Researcher: The site includes an unusual residue, a glycine at the very end of the target sequence. The target is an S-protein homolog from Lupinus, and the binder is an antibody Fv.

Target sequence: MTTVYYIALFLVLACTFSNTINAAPGEVKIGLQTIIPTTGLVHFSCDSGGRFDLNRNEVHDWTVPSDKIEHCFAVWNQTSCYFNAYDDSDKGHFAVHWIVEEVAFYRSQDDLLNWELRAQWGG

Starting design: VH: QVQLVQSGAEVKKPGSSVKVSCKASGGTDIVYLISWVRQAPGQGLEWMGGIYPIFGTANYAQKFQGRVTITADESTSTAYMELSSLRSEDTAVYYCARSDPKKMALNFWGQGTLVTVSS VL: DIVMTQSPDSLAVSLGERATINCKSSQSLLNIVKGKSYLAWYQQKPGQPPKLLIYWANTLESGVPDRFSGSGSGTDFTLTISSLQAEDVAVYYCQQFFKLPYTFGQGTKVEIK

A model of the two together, with the target as the first chain:
């Protein structure tokens, strides 16, 4: 993952999330973007977020109750990933941001500045 | 717990097709993979392909690509495996198996369906 | 495709003795974030479907006797039966579930010596 990757990711997420409806009290906003190469969709199923598919650079936003874990399952390129889009490690934050790339899933909380490796394709 | 019940044994001629069903009961998971695994007499286990019913996406082992079609009907909790252009070496027991999203291993297995291909 | 290779192909062990089965994968099965290797062990008795014994390389499935254990990580894995019982006579398979297509080892037949 390169500095150019982070800069492009930051600009896209900042623009996208600035256009979303603010979450109600007791809710947390989740934003997820894929930056996987142009071929194929990434298929997602999340507890509150439902079923959605993303092409490269597309973003999906949804809200979840702050007192429930948001379980998600993703399928792409003959592999899968189970991950928690929101869990206890996110408590106290108002937004959770995700970037999904060819190897791994990265998360940032609130400010899009600090990214953590939280999941990896495999399964 | 999840129970998988398969359709009954079949005897087929070379060149024909067979379609085996696998009906699930007792599960509540929305996301799961249904796999088809075959075992020729005296041989090991061979994964043929699988489907995520919620996504409608099927994957096939290269050996079976072009001859196998795997489908699922979520409304009846039933998956199907169809193998075409049958040959005598396709004589085997065909299992369906299901993994859940947390374990991901194949923790539920059907009883198996014997398919015999003979001239 | 990830190739799974078991050794030995067959194994004869006296009752009450230890049985050890090895499995190697052609690629790492380790999910470094979760710290788990996506390898399973199955037992199959004649006329029956396979039965899951161990998943994530070392996690025992519910209802499986604790004489069964799994070890290893990445590419090298071992199934151990600490004290072989008569009902443990079966064929044992390793299987990767790291990515599709899923693949099995060729199997190891365990017999009483």
């Amino acid at each position: 993952m390169t500095t150019v990757y982070y800069i492009a990711l930051f600009l896209v997420l900042a623009c996208t999330f600035s256009n979303t409806i603010n979450a109600a009290p007791g809710e947390v906003k989740i934003g997820l973007q894929t930056i996987i190469p142009t071929t194929g969709l990434v298929h997602f199923s999340c507890d509150s977020g439902g079923r959605f598919d993303l092409n490269r650079n597309e973003v999906h936003d949804w809200t979840v109750p702050s007192d429930k874990i948001e379980h998600c399952f993703a399928v792409w390129n003959q592999t899968s990933c189970y991950f928690n889009a929101y869990d206890d490690s996110d408590k106290g934050h108002f937004a959770v941001h995700w970037i999904v790339e060819e190897v791994a899933f990265y998360r940032s909380q609130d400010d899009l500045l600090n990214w953590e490796l939280r999941a990896q394709w495999g399964g | 717990q999840v129970q998988l019940v398969q359709s009954g044994a079949e005897v087929k001629k070379p060149g024909s097709s067979v379609k085996v069903s696998c009906k699930a009961s007792g599960g509540t998971d929305i996301v799961y993979l249904i796999s088809w695994v075959r075992q020729a007499p005296g041989q090991g286990l061979e994964w043929m392909g699988g489907i995520y019913p919620i996504f409608g996406t099927a994957n096939y082992a290269q050996k079976f690509q072009g001859r196998v079609t795997i489908t699922a009907d979520e409304s009846t909790s039933t998956a199907y495996m169809e193998l075409s252009s049958l040959r005598s070496e396709d004589t085997a027991v065909y299992y369906c198996a299901r993994s859940d999203p947390k374990k991901m291993a194949l923790n539920f297995w059907g009883q198996g369906t014997l398919v015999t291909v003979s001239s | 495709d990830i190739v799974m290779t078991q050794s030995p192909d067959s194994l004869a062990v006296s009752l009450g003795e230890r049985a050890t089965i090895n499995c190697k994968s052609s690629q790492s099965l380790l999910n470094i974030v979760k710290g788990k290797s996506y390898l399973a062990w199955y037992q199959q008795k004649p006329g029956q479907p396979p039965k899951l014994l161990i998943y994530w390389a070392n996690t025992l499935e519910s209802g499986v006797p604790d004489r069964f254990s799994g070890s290893g990580s990445g590419t090298d894995f071992t199934l151990t039966i600490s004290s072989l019982q008569a009902e443990d006579v079966a064929v044992y398979y390793c299987q990767q579930f790291f990515k599709l297509p899923y693949t099995f080892g060729q199997g190891t037949k365990v017999e009483i010596k």

How do they meet?

Modeller: That glycine, Gly123, and its neighbour Gly122 lie against light-chain loops, while heavy CDR-H2 covers strands bearing Phe73 and Val75. Binder residues are marked heavy or light, and unmarked ones are the target's. Numbering is sequential along each chain. All structures and outcomes here are computed predictions about the interface, not measurements. Each round modifies the working design, the best so far.

Researcher: What comes of heavy Tyr52 to Asn, light Val33 to Tyr and light Lys34 to Arg?

Modeller: Together they are predicted to be very harmful. Originally, heavy Tyr52 rests on Phe73 and Val75, light Val33 lies along Leu117 through Gln120, and light Lys34 grazes Tyr82. The variant cannot be placed reliably, and no single substitution can be blamed.

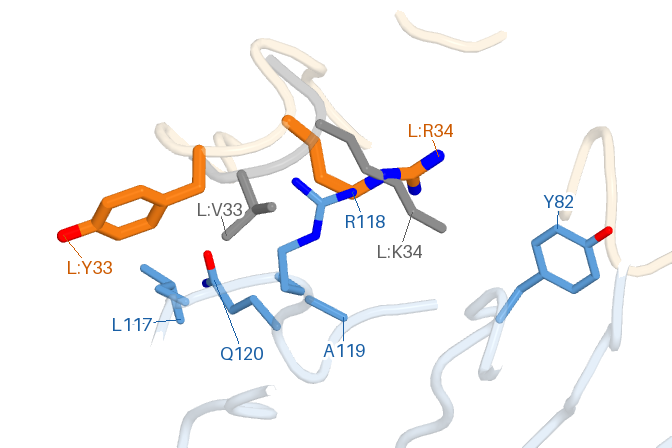
Light Val33 to Tyr and light Lys34 to Arg are overlaid on the earlier pose, with old side chains gray, new ones orange, and target Tyr82 and Leu117 through Gln120 blue. Only one of the repeated predictions is pictured each time, with dashes for its possible hydrogen bonds; the discussion ignores those that don't recur across predictions.

Researcher: And heavy Tyr52 to Ser alone?

Modeller: That is predicted to be very harmful too. No dependable binding arrangement remains, probably because serine is too small and polar to cover Phe73 and Val75.

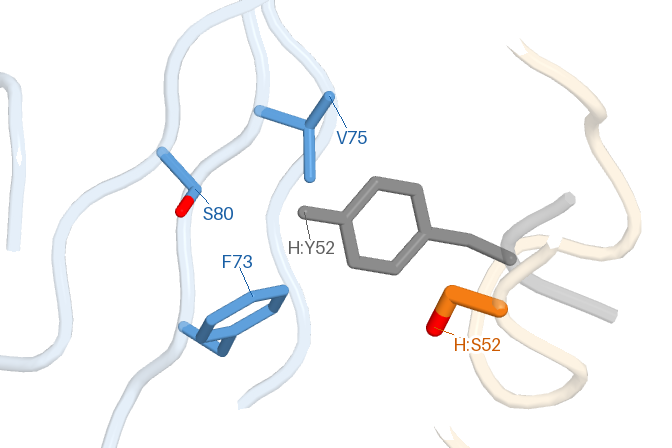
Heavy Tyr52 to Ser appears with target Phe73, Val75 and Ser80.

Researcher: What about heavy Val31 to Trp, heavy Tyr52 to Phe and light Ile32 to Thr?

Modeller: The set is predicted to be severely harmful. Both heavy residues start against Phe73, and the backbone of light Ile32 hydrogen-bonds to Gln120. The new placement is uncertain, so crowding by tryptophan and loss of the tyrosine hydroxyl are only possible explanations.

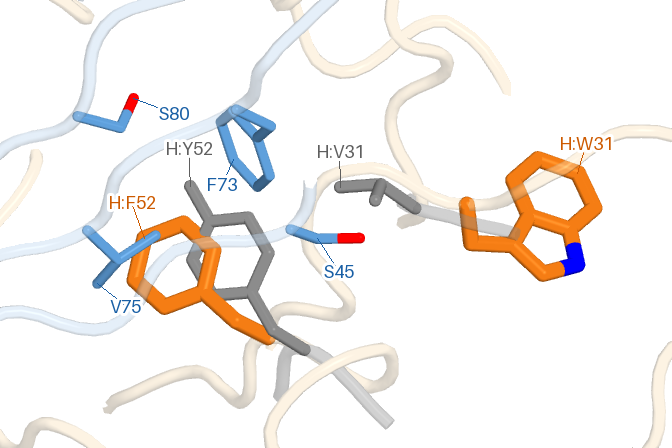
Heavy Tyr52 to Phe and heavy Val31 to Trp appear with target Ser45, Phe73, Val75 and Ser80.

Researcher: Light Tyr38 to Arg, in CDR-L1?

Modeller: It is predicted to be very harmful. The tyrosine lies on Gly122 and Gly123, whereas arginine yields no trustworthy pose. Glycines leave their backbone exposed, which plausibly suits a flat ring better than a flexible, charged chain.

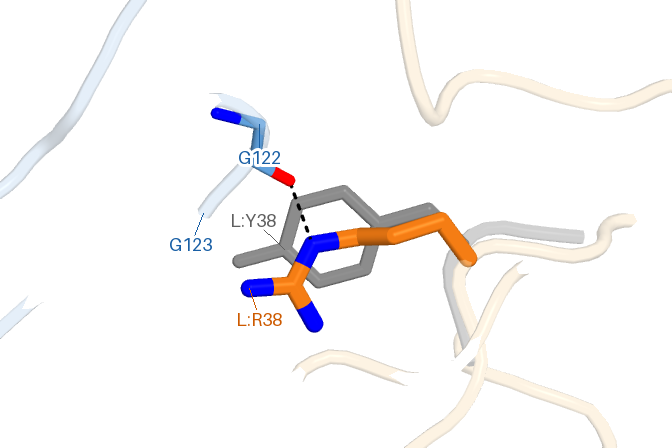
Light Tyr38 to Arg appears with target Gly122 and Gly123.

Researcher: Heavy Met104 to Leu, in CDR-H3?

Modeller: This is predicted to be harmless, but without a gain it is not kept. Both side chains touch Gly123, and their similar size and hydrophobicity may make them interchangeable.

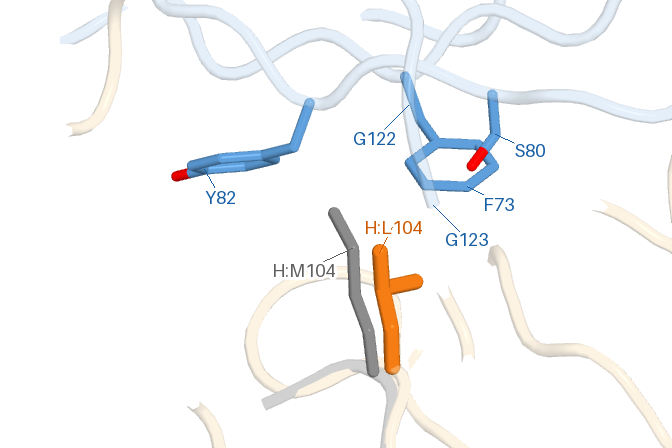
Heavy Met104 to Leu appears with target Phe73, Ser80, Tyr82, Gly122 and Gly123.

Researcher: How does light Leu100 to Thr fare, in CDR-L3?

Modeller: Predicted to be harmless, it leaves the working design as it is. Either residue rests on Gln78 and pairs with its backbone, a bond that presumably depends little on the side chain. Another hydrogen bond to Gln78 appears, and light Tyr102 engages Gly123, with no net benefit.

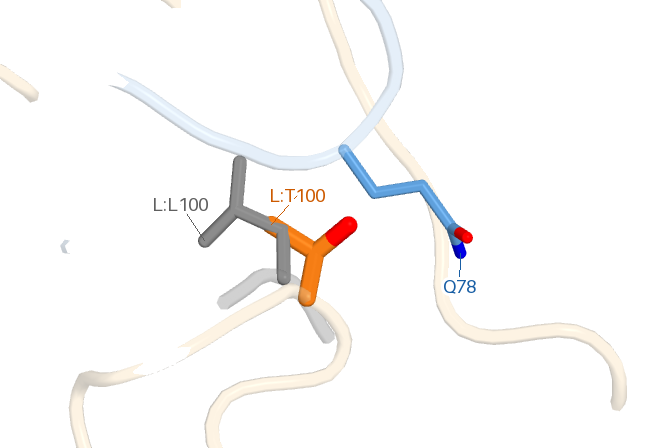
Light Leu100 to Thr appears with target Gln78.

Researcher: Heavy Tyr52 to Ile?

Modeller: Isoleucine is predicted to be very harmful. Without the ring over Phe73 and Val75, the binder again has no reliable placement, suggesting that hydrophobicity alone is insufficient.

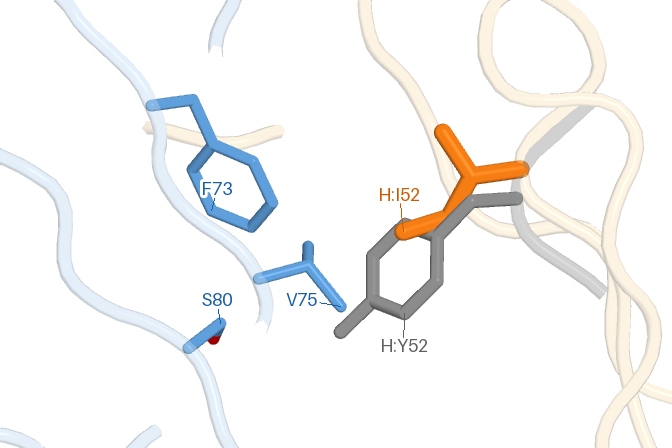
Heavy Tyr52 to Ile appears with target Phe73, Val75 and Ser80.

Researcher: What of heavy Pro101 to Ala, heavy Met104 to Leu and light Phe98 to Leu?

Modeller: They are predicted to be harmless overall and are not adopted. Both new heavy residues settle against Phe73, which the proline only brushes. Light Leu98 preserves the Gly122 contact and the backbone bond with Gly123, so a ring seems dispensable there in this combination.

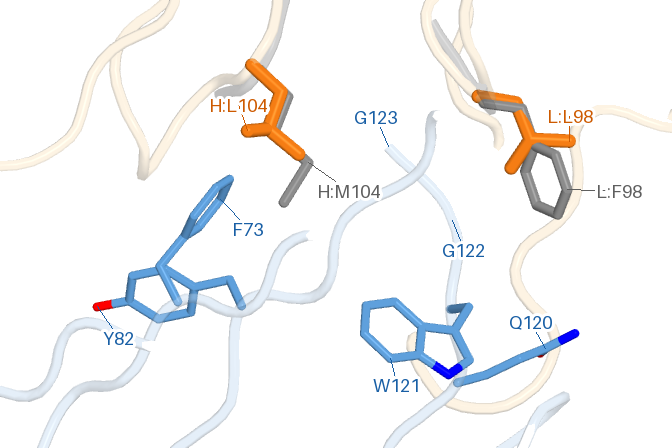
Light Phe98 to Leu and heavy Met104 to Leu appear with target Phe73, Tyr82 and Gln120 through Gly123.

Researcher: Heavy Lys102 to Glu, in CDR-H3?

Modeller: The charge reversal is predicted to be helpful and joins the working design. Lysine skims Tyr82, while glutamate has no consistent target partner. Elsewhere, light Tyr102 gains contact with Gly123. The effect may be electrostatic or conformational, but direct contacts do not explain it.

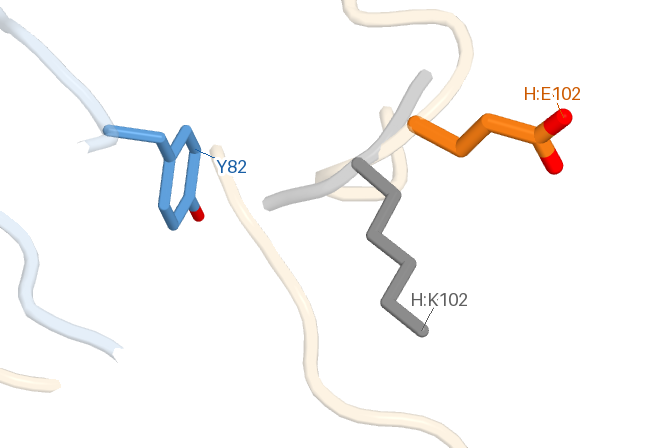
Heavy Lys102 to Glu appears with target Tyr82.

Researcher: Light Tyr38 to Trp?

Modeller: That substitution is predicted to be very harmful. Tryptophan still covers both glycines but lacks the hydrogen bond that tyrosine now makes to the Gly122 backbone. Heavy Tyr32 also loses bonds to Ser80 and Gly123, and heavy Ile54 trades Phe73 for Arg51. The larger ring may disturb the fit in this background.

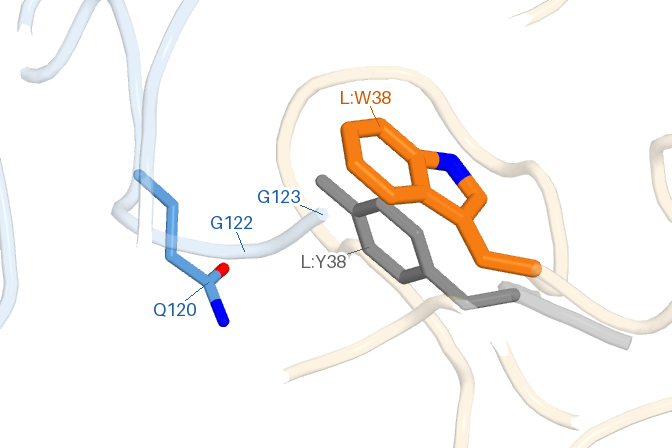
Light Tyr38 to Trp appears with target Gln120, Gly122 and Gly123.

Researcher: Light Tyr102 to Val, in CDR-L3?

Modeller: It is predicted to be harmful. Valine appears too short to maintain the Gly123 contact, and heavy Tyr32 loses Phe73, Ser80 and Tyr82. New contacts, including a salt bridge from heavy Glu74 to Arg51, do not compensate.

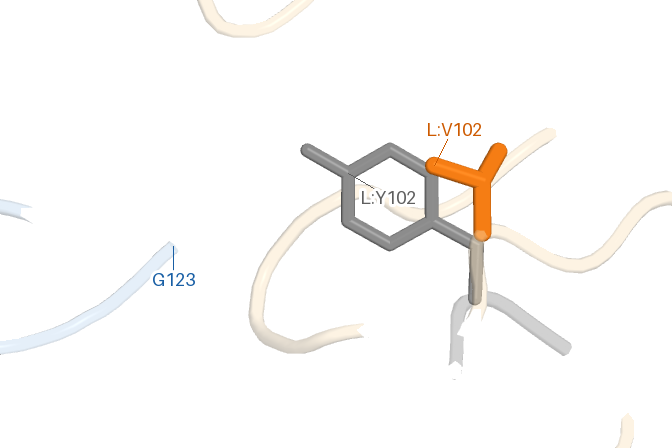
Light Tyr102 to Val appears with target Gly123.

Researcher: And light Lys99 to Arg, in the same loop?

Modeller: Arginine is predicted to be helpful and is carried forward. Lysine only brushes Gln78 and Gly123, whereas arginine hydrogen-bonds to the Asn77 backbone, plausibly through its longer reach and multiple donors. The backbone of light Phe98 also gains a bond to Thr79.

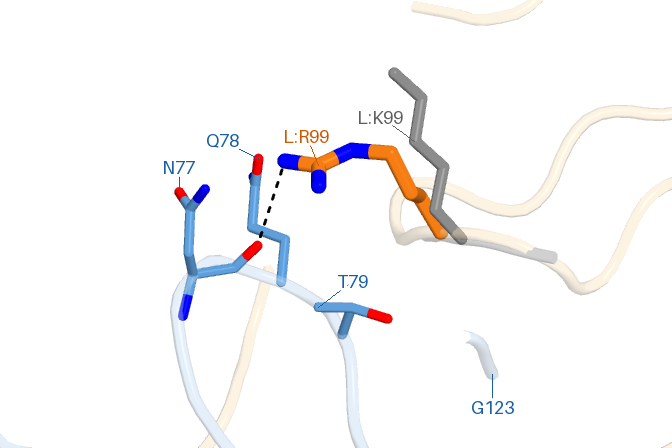
Light Lys99 to Arg appears with target Asn77, Gln78, Thr79 and Gly123.

Researcher: Heavy Tyr52 to Ala, heavy Ile54 to Val and light Val33 to Trp?

Modeller: This combination is predicted to be severely harmful, with no credible pose. It shrinks two side chains touching Phe73 and enlarges one beside Leu117 through Ala119. Losing the tyrosine is a likely contributor, though its share is not isolated.

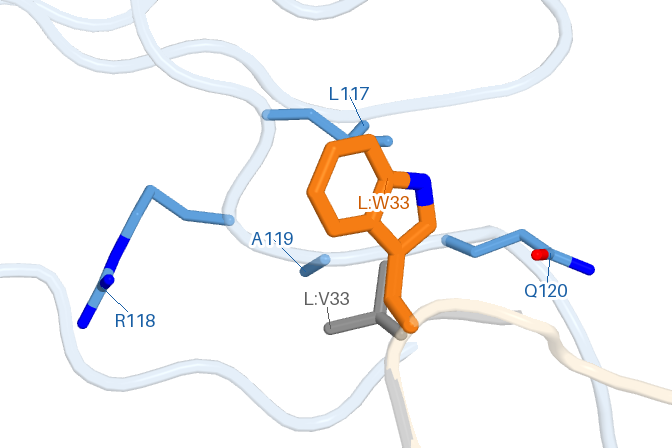
Light Val33 to Trp is overlaid on the earlier pose beside target Leu117 through Gln120.

Researcher: Heavy Thr57 to Leu, light Asn31 to Asp and light Tyr38 to Trp?

Modeller: Together they are predicted to be helpful, and all enter the working design. Heavy Leu57 stays on His43, light Asp31 on Gln120, and light Trp38 on the glycines. The tyrosine's bond to Gly122 disappears, as does one from light Leu30 to Gln120, while light Phe97 gains a backbone pairing with Gly123. Since tryptophan alone fares so badly, context seems to matter, whether through its companions or light Arg99.

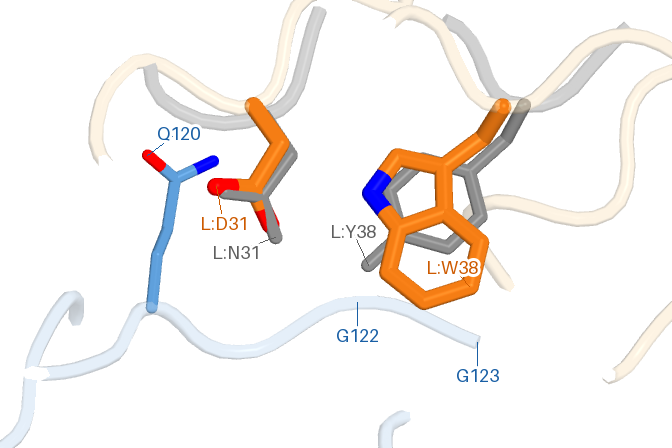
Light Tyr38 to Trp and light Asn31 to Asp appear with target Gln120, Gly122 and Gly123.

Researcher: Light Asp31 to Asn, light Glu61 to Gln and light Phe97 to Tyr?

Modeller: These are predicted to be harmless and are not retained. Light Asn31 only grazes Gln120, light position 61 has no lasting contact either way, and light Tyr97 keeps the backbone pairing with Gly123. This hints that the aspartate is not essential.

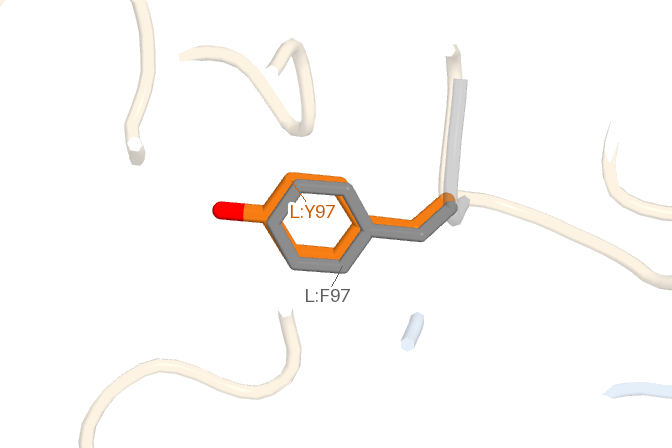
Light Phe97 to Tyr appears with no target residue close enough to draw.

Researcher: Heavy Phe55 to Asn, light Ile32 to Tyr and light Phe98 to Gln?

Modeller: They are predicted to be very harmful, and the binder shifts. Heavy Phe55 spans His43, Phe44, Ser45, Arg51, Phe73 and Val75, while asparagine instead bonds to the Asn77 backbone. Light Tyr32 loses the bond to Gln120, though light Gln98 retains Gly123. Uncovering the strands probably matters, but the substitutions cannot be separated.

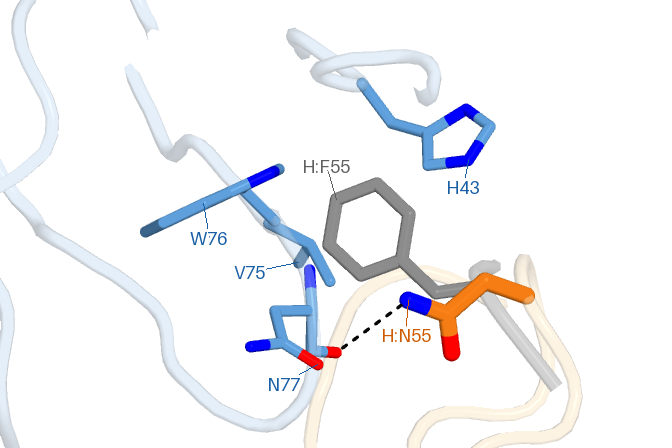
Heavy Phe55 to Asn appears with target His43, Val75, Trp76 and Asn77, with the old binder overlaid on the new pose.

Researcher: Heavy Tyr52 to Trp, light Trp38 to Gln and light Leu100 to Tyr?

Modeller: The trio is predicted to be very harmful. Heavy Trp52 and light Tyr100 keep their predecessors' partners, but light Gln38 scarcely reaches the glycines. Light Phe97 loses its Gly123 bond, and heavy Tyr32 leaves Phe73. Removing the ring from the glycines is a plausible, unproven cause.

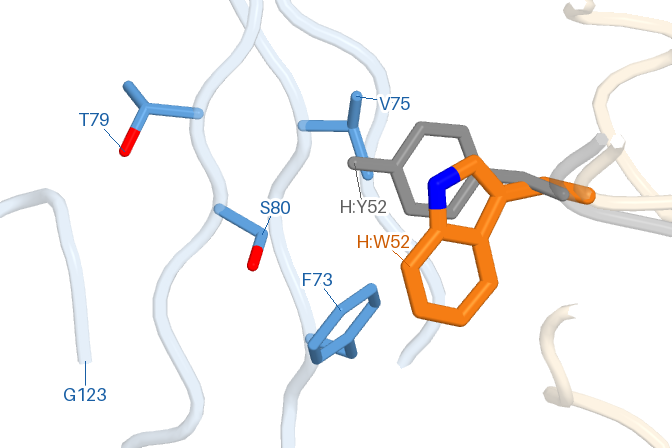
Heavy Tyr52 to Trp appears with target Phe73, Val75, Thr79, Ser80 and Gly123.

Researcher: Which design comes out best?

Modeller: The one carrying heavy Leu57 and Glu102 with light Asp31, Trp38 and Arg99. It is predicted to be far better than the start, with a confidently modelled interface.

Final design: VH: QVQLVQSGAEVKKPGSSVKVSCKASGGTDIVYLISWVRQAPGQGLEWMGGIYPIFGLANYAQKFQGRVTITADESTSTAYMELSSLRSEDTAVYYCARSDPEKMALNFWGQGTLVTVSS VL: DIVMTQSPDSLAVSLGERATINCKSSQSLLDIVKGKSWLAWYQQKPGQPPKLLIYWANTLESGVPDRFSGSGSGTDFTLTISSLQAEDVAVYYCQQFFRLPYTFGQGTKVEIK

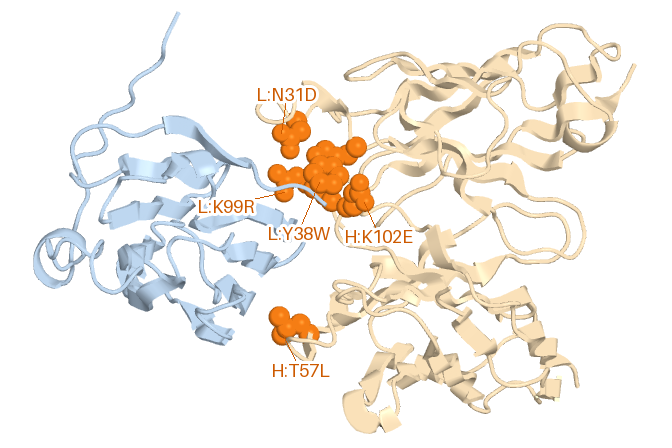
The final complex shows the target in pale blue, the binder in pale orange, and side chains that differ from the start as orange spheres.

Researcher: So what does this target want from a binder?

Modeller: The predictions favor aromatic cover on the strands: heavy Tyr52 on Phe73 and Val75, heavy Phe55 alongside, and heavy Tyr32 on Phe73 and Tyr82. At the terminal glycines they favor light Tyr102 and a ring at light position 38, tyrosine or tryptophan depending on context.

Light positions 97, 98 and 100 supply backbone bonds to Gly123 or Gln78 and tolerate some side-chain variation. Arginine is preferred to lysine at light position 99, which ends up against Thr79, and glutamate to lysine at heavy position 102.

The predictions disfavor small or aliphatic replacements for heavy Tyr52, valine at light position 102, and flexible polar chains at light position 38. On the weaker evidence of combined substitutions, they also disfavor bulky rings at light position 33 and a small polar residue in place of heavy Phe55.